Mutating a minibinder against a Bacteroidales PLD phosphodiesterase domain-containing protein

The target was a PLD phosphodiesterase domain-containing protein from Bacteroidales, possibly a single domain of it.

Target sequence: MKRSASISDYLKPLADTPNQAYLTNALQVADVLEWILSQVGKSKVWQTSFSISEEFLRRLFFIEKGGKVLEFNLVLDHKATNKTLKLWSFICQVMKRTYLADNHSKILLVESEAGDTISVVTSQNLTRGNRHESTFISTDKAIFAALHGQVTDLIRNHSVPLNDLFAQRLTQNGAND

Starting minibinder: MKDLSDKTDKEVTEIIKEAFKKTEGTERSFRRALQKLAMQYNIESALRLIRLGFKVIKKRHYN

In silico complex, binder last:
């Protein structure tokens, strides 16, 4: 069972607090994502990171199973491909929109069905670390619009879609989609 | 599908550079050529091409 008290030591409700920040070694990015979704409901999500762990990917699977993620766009650095093929196959099974880029940013964007906009800028990768990491969170629509434009530009113009590599191999076996 | 397991990183890099020679010389054209090249190979080799290809693109940017 998730203890909301531990995240409430660092974060106030989004509705009351347009801008907030923390420096800690006690939270993961997945904790913040769940906390956002619990407040704003069904949402589209964009996440950039340098790297991802299998543990975080399992967390994302369960978050998506919760039914509040309408779409999840994941950007990872191309050097992450040094990981095993089993991890990459697992990523493509869990994440339908994964992109590889020359990326060191760690940005989480959430746009709810109701029109809420949340931007998270952090030093923290999608991994469990024991370092202190800094995070800034804003509900400001102008900040979200600027970051969303830049992240979608990164995806559209500076990345290679990972899932297309798997889909193209399946399509070559007899189905055109 | 083609396989690169018998090739060194230097040999793979040269394959990438040859594919880039036929482009317009923009990052977008390099990235699209890289994606097209990777589609000719098995998934393991394709991922290696993408990783090394971004290194080639990055090196051109610094020079």
């Amino acid at each position: 069972m998730k203890r909301s008290a531990s995240i409430s030591d660092y974060l106030k409700p989004l509705a009351d607090t347009p801008n907030q920040a923390y420096l800690t070694n006690a939270l993961q990015v997945a904790d913040v994502l769940e906390w956002i979704l619990s407040q704003v409901g069904k949402s589209k999500v964009w996440q950039t990171s340098f790297s991802i762990s299998e543990e975080f990917l399992r967390r994302l699977f369960f978050i998506e199973k919760g039914g509040k993620v309408l779409e999840f766009n994941l950007v990872l650095d191309h050097k992450a491909t040094n990981k095993t093929l089993k991890l990459w196959s697992f990523i493509c099974q869990v994440m339908k929109r994964t992109y590889l880029a020359d990326n060191h940013s760690k940005i989480l964007l959430v746009e709810s069905e109701a029109g809420d906009t949340i931007s998270v800028v952090t030093s923290q990768n999608l991994t469990r670390g024991n370092r202190h990491e800094s995070t800034f969170i804003s509900t400001d629509k102008a900040i979200f619009a600027a970051l969303h434009g830049q992240v979608t530009d990164l995806i559209r113009n500076h990345s290679v879609p990972l899932n297309d590599l798997f889909a193209q191999r399946l399509t070559q076996n007899g189905a055109n989609d | 599908m083609k396989d690169l397991s018998d090739k060194t990183d230097k040999e793979v890099t040269e394959i990438i550079k040859e594919a880039f020679k036929k482009t317009e010389g923009t990052e977008r054209s390099f990235r699209r050529a890289l994606q097209k090249l990777a589609m000719q190979y098995n998934i393991e080799s394709a991922l290696r091409l993408i990783r090394l290809g971004f290194k080639v693109i990055k090196k051109r940017h610094y020079n």

All structures and binding changes here were predicted by a computational model, and none was measured.

The predicted effect of Arg51→Gln and Phe54→Tyr, in the binder's third helix, was negative. Arg51 had hydrogen-bonded to target Thr81 and Asn82, which the shorter glutamine only grazed. Tyr54 kept most of the ring's packing and added hydrogen bonds to the target backbone at Leu100 and His158. Losing the arginine seemed the likelier cost, though neither mutation was tested alone. The starting sequence remained the working design.

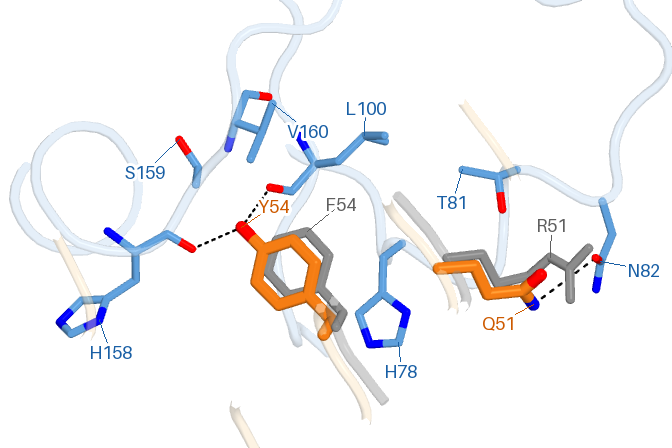
Phe54→Tyr and Arg51→Gln are shown with old side chains in gray, new ones in orange, and target residues, including Thr81, Asn82 and His158, in blue. Dashes in these pictures mark polar contacts in a single prediction; the discussion ignores those that don't recur across predictions.

Computed against the working design, a variant with Ala38→Glu, Tyr41→Asn, Asn42→Gln and Lys58→Asn bound far worse. Ala38 in the second helix and Tyr41 in the following loop had made backbone hydrogen bonds to target Arg169, while Lys58 in the third helix had formed a salt bridge with target Asp102. Asparagine cannot supply that charge, but the variant could not be placed reliably on the target, so the cause stayed uncertain.

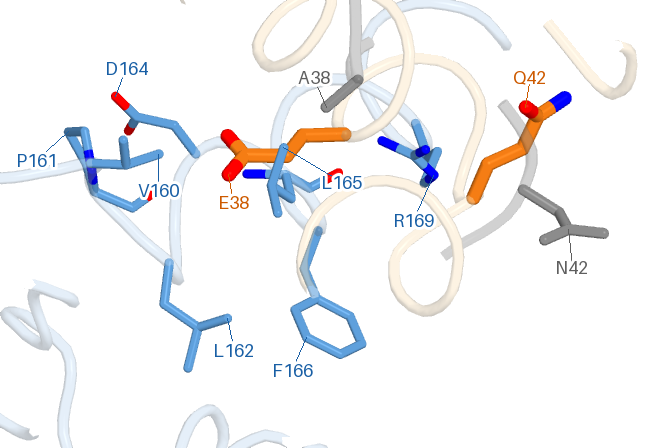
Ala38→Glu and Asn42→Gln are laid onto the earlier pose near target Leu165 and Arg169.

The binder bearing Arg31→Tyr and Leu47→Phe was predicted to hold the target better, and became the working design. In the third helix, Leu47 had touched target Thr81 and Trp88. Phenylalanine kept Thr81 and reached Leu85, Leu100, Leu162 and Phe166, suggesting that it filled this hydrophobic patch more completely. In the second helix, Tyr31 gave up arginine's hydrogen bonds to the target backbone but lay along Asn157 to Val160, while binder Arg32 gained backbone bonds to target Arg156 and Ser159. Either mutation could have contributed.

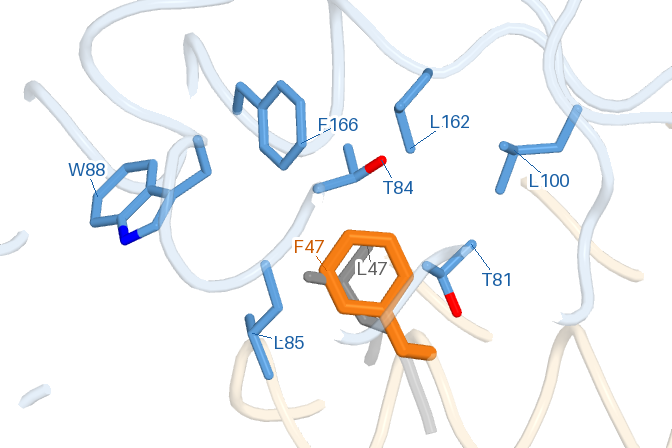
Leu47→Phe is shown among target Thr81, Leu85, Trp88, Leu100, Leu162 and Phe166.

Taken as a pair, Ile43→Glu and Phe47→Ile were expected to loosen binding. Glu43, in the third helix, still met target Leu85, Phe166 and Arg169, but put a charge beside two hydrophobic side chains. Ile47 reached only target Leu85 and Trp88, and binder Arg51 lost its bond to target Thr81. A thinner, more polar hydrophobic contact was a plausible explanation.

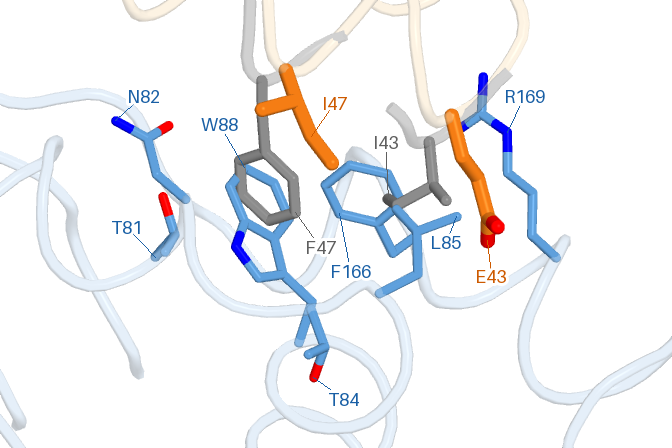
Phe47→Ile and Ile43→Glu are shown with target Leu85, Trp88, Phe166 and Arg169.

For the Arg32→Lys and Gln35→Leu variant, modelled binding persisted about unchanged, and neither second-helix mutation was kept. Lys32 made no lasting contact, forfeiting arginine's bonds to the target backbone. Leu35 extended glutamine's packing on target Val160 and Pro161 to Asp164 and Leu165. The loss and gain may have cancelled, or both may have mattered little.

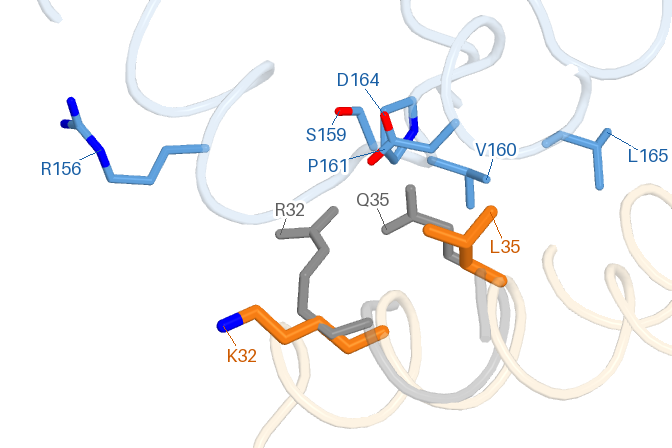
Gln35→Leu and Arg32→Lys are shown with target Arg156, Ser159, Pro161 and Asp164.

The computed effect of Met1→Arg and Leu34→Val was neutral, leaving the working design as it was. At the binder's amino terminus, methionine had rested against target Gln168 and Arg169. Arginine hydrogen-bonded to the former but brought a like charge near the latter, perhaps an even trade. In the second helix, Val34 settled against target Val160, which leucine had only brushed.

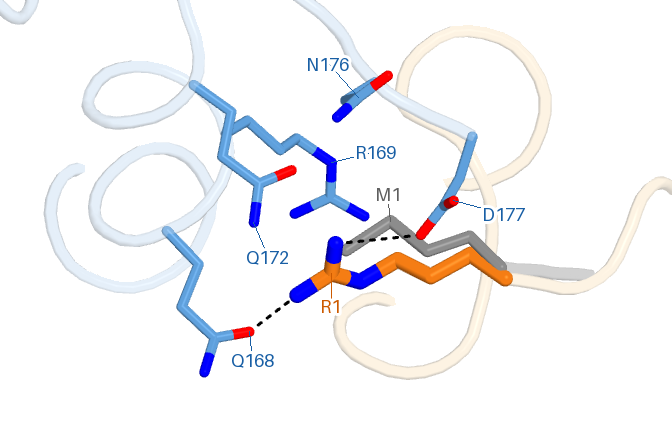
Met1→Arg is shown near target Gln168 and Arg169.

Computed against the working design, the combination of Ala38→Thr, Asn42→His, Phe54→Glu and Lys58→Leu was strongly negative for binding. No dependable complex emerged, so only the old contacts offered clues. Phe54 had covered target His78, Leu100, Ala101, Asp102 and Val160, and Lys58 had paired with Asp102. Placing an acid near that aspartate while removing its positive partner could have caused repulsion, although the two mutations near target Arg169 might also have hurt.

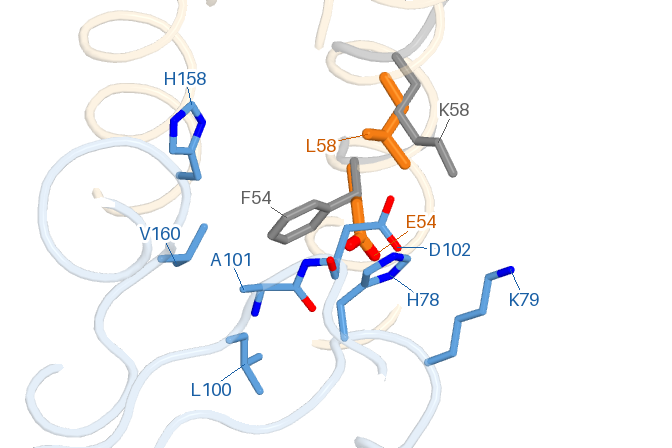
Phe54→Glu and Lys58→Leu are laid onto the earlier pose beside target His78, Leu100 and Asp102.

The binder bearing Asn42→His and Phe47→Thr was predicted to stick less well than the working design. Loop position 42 had little contact before or after. The small, polar Thr47, however, retained only target Phe166 from the ring's broad patch, and binder Arg51 again lost its bond to target Thr81. As with isoleucine, the result suggested that position 47 benefited from a large hydrophobic group.

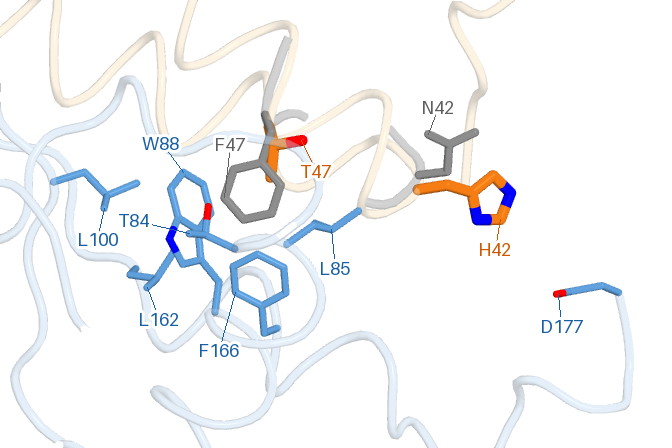
Phe47→Thr and Asn42→His are shown with target Leu85, Leu100, Leu162 and Phe166.

Taken as a whole, the Glu44→Lys and Ala46→Glu variant was expected to bind far less tightly. In the third helix, Lys44 lost glutamate's contact with target Leu85, while Glu46 formed a salt bridge to target Arg169, which alanine had scarcely reached. These contacts did not explain so large a decline, but a new salt bridge was evidently no guarantee of improvement.

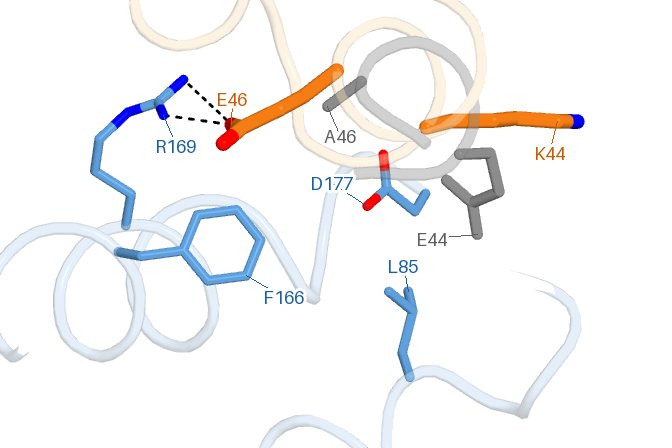
Ala46→Glu and Glu44→Lys are shown with target Leu85, Phe166 and Arg169.

For the variant with Met1→Leu, Gln35→His, Lys36→Ala and His61→Phe, predicted binding improved, and all four entered the working design. His35 preserved the packing against target Val160 and Pro161 and added a hydrogen bond to Asp164, whose carboxylate suits a histidine donor. Leu1 touched target Arg169 but no longer Gln168, and binder positions 36 and 61 had no persistent contact in either form. The new bond was the most visible gain, though its contribution was not isolated.

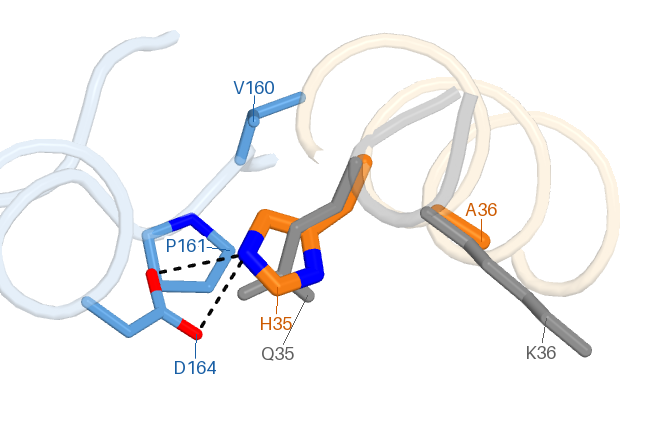
Gln35→His and Lys36→Ala are shown with target Val160, Pro161 and Asp164.

The modelled effect of Met39→Leu and Arg60→Glu was neutral, and the pair was not adopted. In the second helix, leucine lay against target Asp164, Leu165 and Gln168 as methionine had, though the backbone hydrogen bond to Gln168 disappeared. Binder position 60 stayed off the interface. One hydrophobic side chain apparently stood in for another.

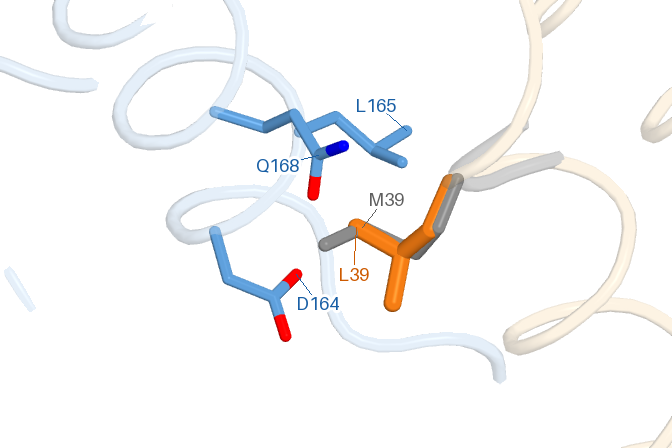
Met39→Leu is shown beside target Asp164, Leu165 and Gln168.

Computed against the working design, Ala38→Gln with Phe54→Val left binding about level and was not carried forward. Valine kept target His78 and Asp102 but lost Leu100, Ala101 and Val160. Gln38 hydrogen-bonded to target Arg169, which alanine by now only skimmed. That bond may have offset the lost packing, so a ring at position 54 appeared dispensable in this combination.

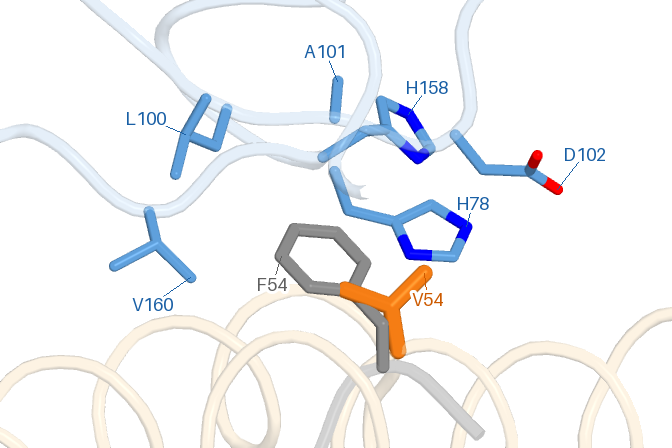
Phe54→Val is shown among target His78, Leu100, Ala101, Asp102 and Val160.

The binder bearing His35→Phe, Met39→Leu, Asn42→Gln and Ile50→Met was predicted to hold the target far worse. Phe35 lay against target Asp164 but could not hydrogen-bond to it as histidine had. In the third helix, Met50 kept target Val160 but lost isoleucine's contact with Leu100, and neighbouring binder Arg51 lost its bond to target Asn82. Since Leu39 had been tolerated earlier and Gln42 remained peripheral, positions 35 and 50 were the stronger suspects.

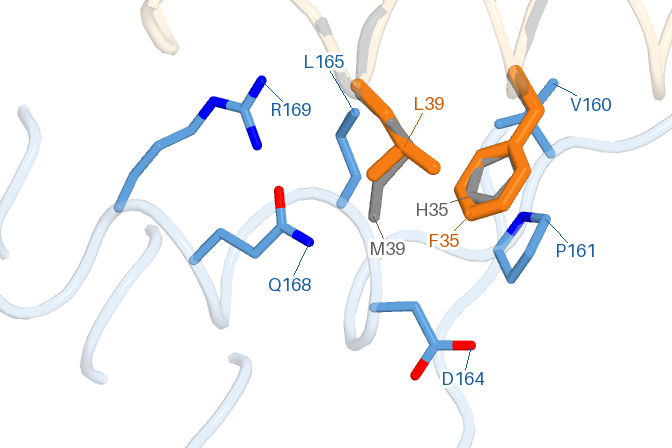
His35→Phe and Met39→Leu are shown with target Pro161, Asp164, Leu165 and Gln168.

Taken together, Leu1→Arg and Tyr31→Trp were expected to weaken binding. Arg1 replaced leucine's packing against target Arg169 with a nearby like charge, although an earlier variant had tolerated this. Trp31 gained a bond to the target backbone at Asn157, but binder Arg28 stopped packing against that residue and binder Arg51 lost its bond to target Asn82. The bulkier ring may have disturbed the wider fit.

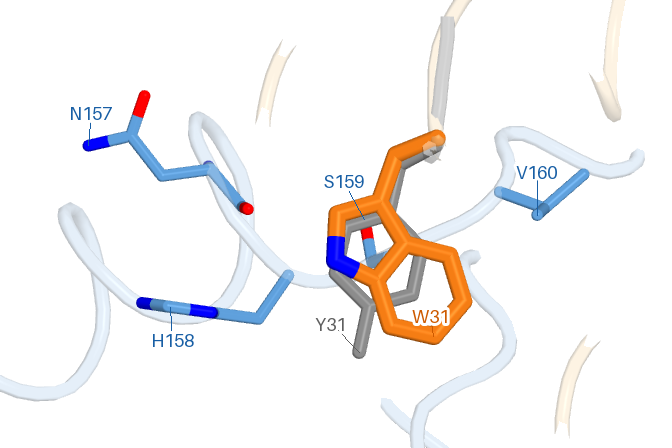
Tyr31→Trp is shown along target Asn157, His158, Ser159 and Val160.

For the Arg28→Leu and Met39→Leu variant, computed binding improved, making it the working design. In the second helix, Leu28 stayed against target Asn157 without arginine's hydrogen bond, and Leu39 kept target Asp164 and Leu165 while releasing Gln168. Elsewhere, binder Ile43 reached target Leu165, and binder Arg51 added a backbone bond to target Thr81 and packing against Asn82. Because Leu39 had brought no evident gain in other combinations, Leu28 or the pairing may have seated the helices better.

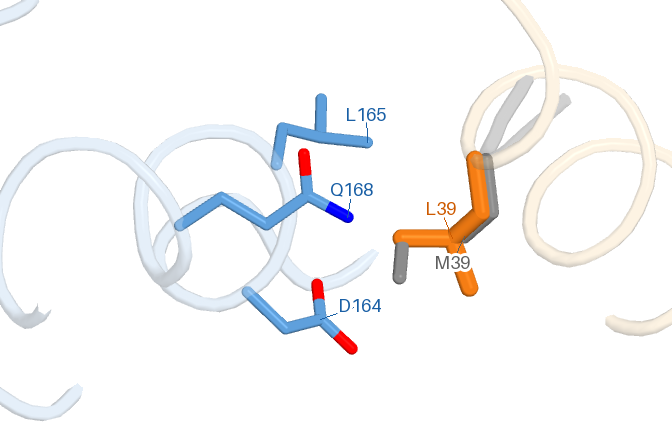
Met39→Leu is shown with target Asp164, Leu165 and Gln168.

The predicted effect of Asp6→Gly, Phe20→Ile, Thr23→Ser and Phe30→Ser was negative. None of these binder positions touched the target steadily before or after, yet binder Tyr31 lost its packing against target Asn157. Direct contacts explained little. Positions 6 and 23 lay in loops, while replacing the phenylalanines of the first and second helices may have loosened the binder's own fold.

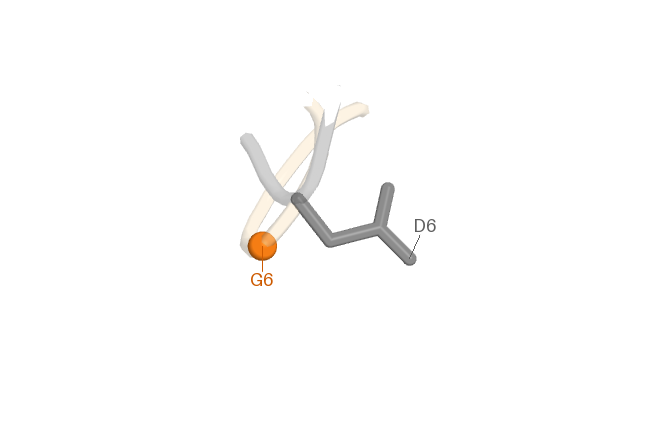
Asp6→Gly is shown with no target residue near enough to draw.

The best design overall was predicted to bind far better than the start, with a confidently modelled interface. It carried Met1→Leu, Arg28→Leu, Arg31→Tyr, Gln35→His, Lys36→Ala, Met39→Leu, Leu47→Phe and His61→Phe.

Final sequence: LKDLSDKTDKEVTEIIKEAFKKTEGTELSFYRALHALALQYNIESAFRLIRLGFKVIKKRFYN

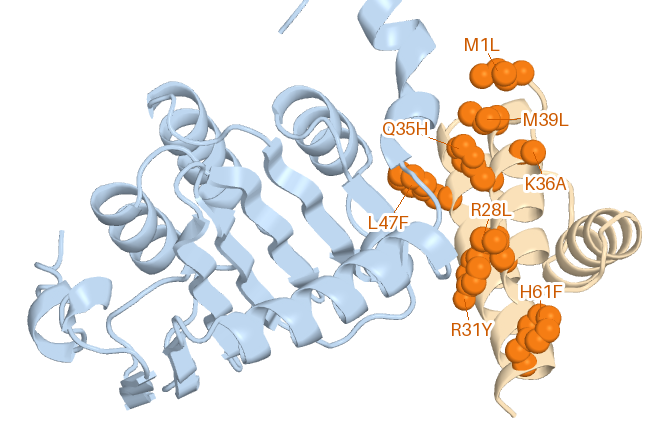
The final complex is shown with the target in pale blue, the binder in pale orange and the mutated side chains as orange spheres.

The predictions favored a hydrophobic centre on the binder's third helix, with Ile43, a large ring at 47 and Ile50 covering target Leu85, Trp88, Leu100, Val160, Leu162, Leu165 and Phe166. Phe54 extended that surface, although valine was tolerated alongside Gln38. Long basic side chains served the polar edges, Arg51 bonding to target Thr81 and Asn82, and Lys58 pairing with target Asp102. On the second helix, the favored set was Leu28 and Tyr31 against target Asn157, Glu27 and Arg32 bonding to target His158 and Arg156, and a hydrogen-bond donor at 35 beside a hydrophobic residue at 39, both meeting target Asp164.

Because mutations always came in groups, the things to avoid remained inferences. The predictions disfavored variants that shrank binder position 47, shortened Arg51, removed the charge at 58, put acids at 43, 46 or 54, introduced Trp31, Phe35, Lys44 or Met50, or replaced the phenylalanines at 20 and 30 away from the interface.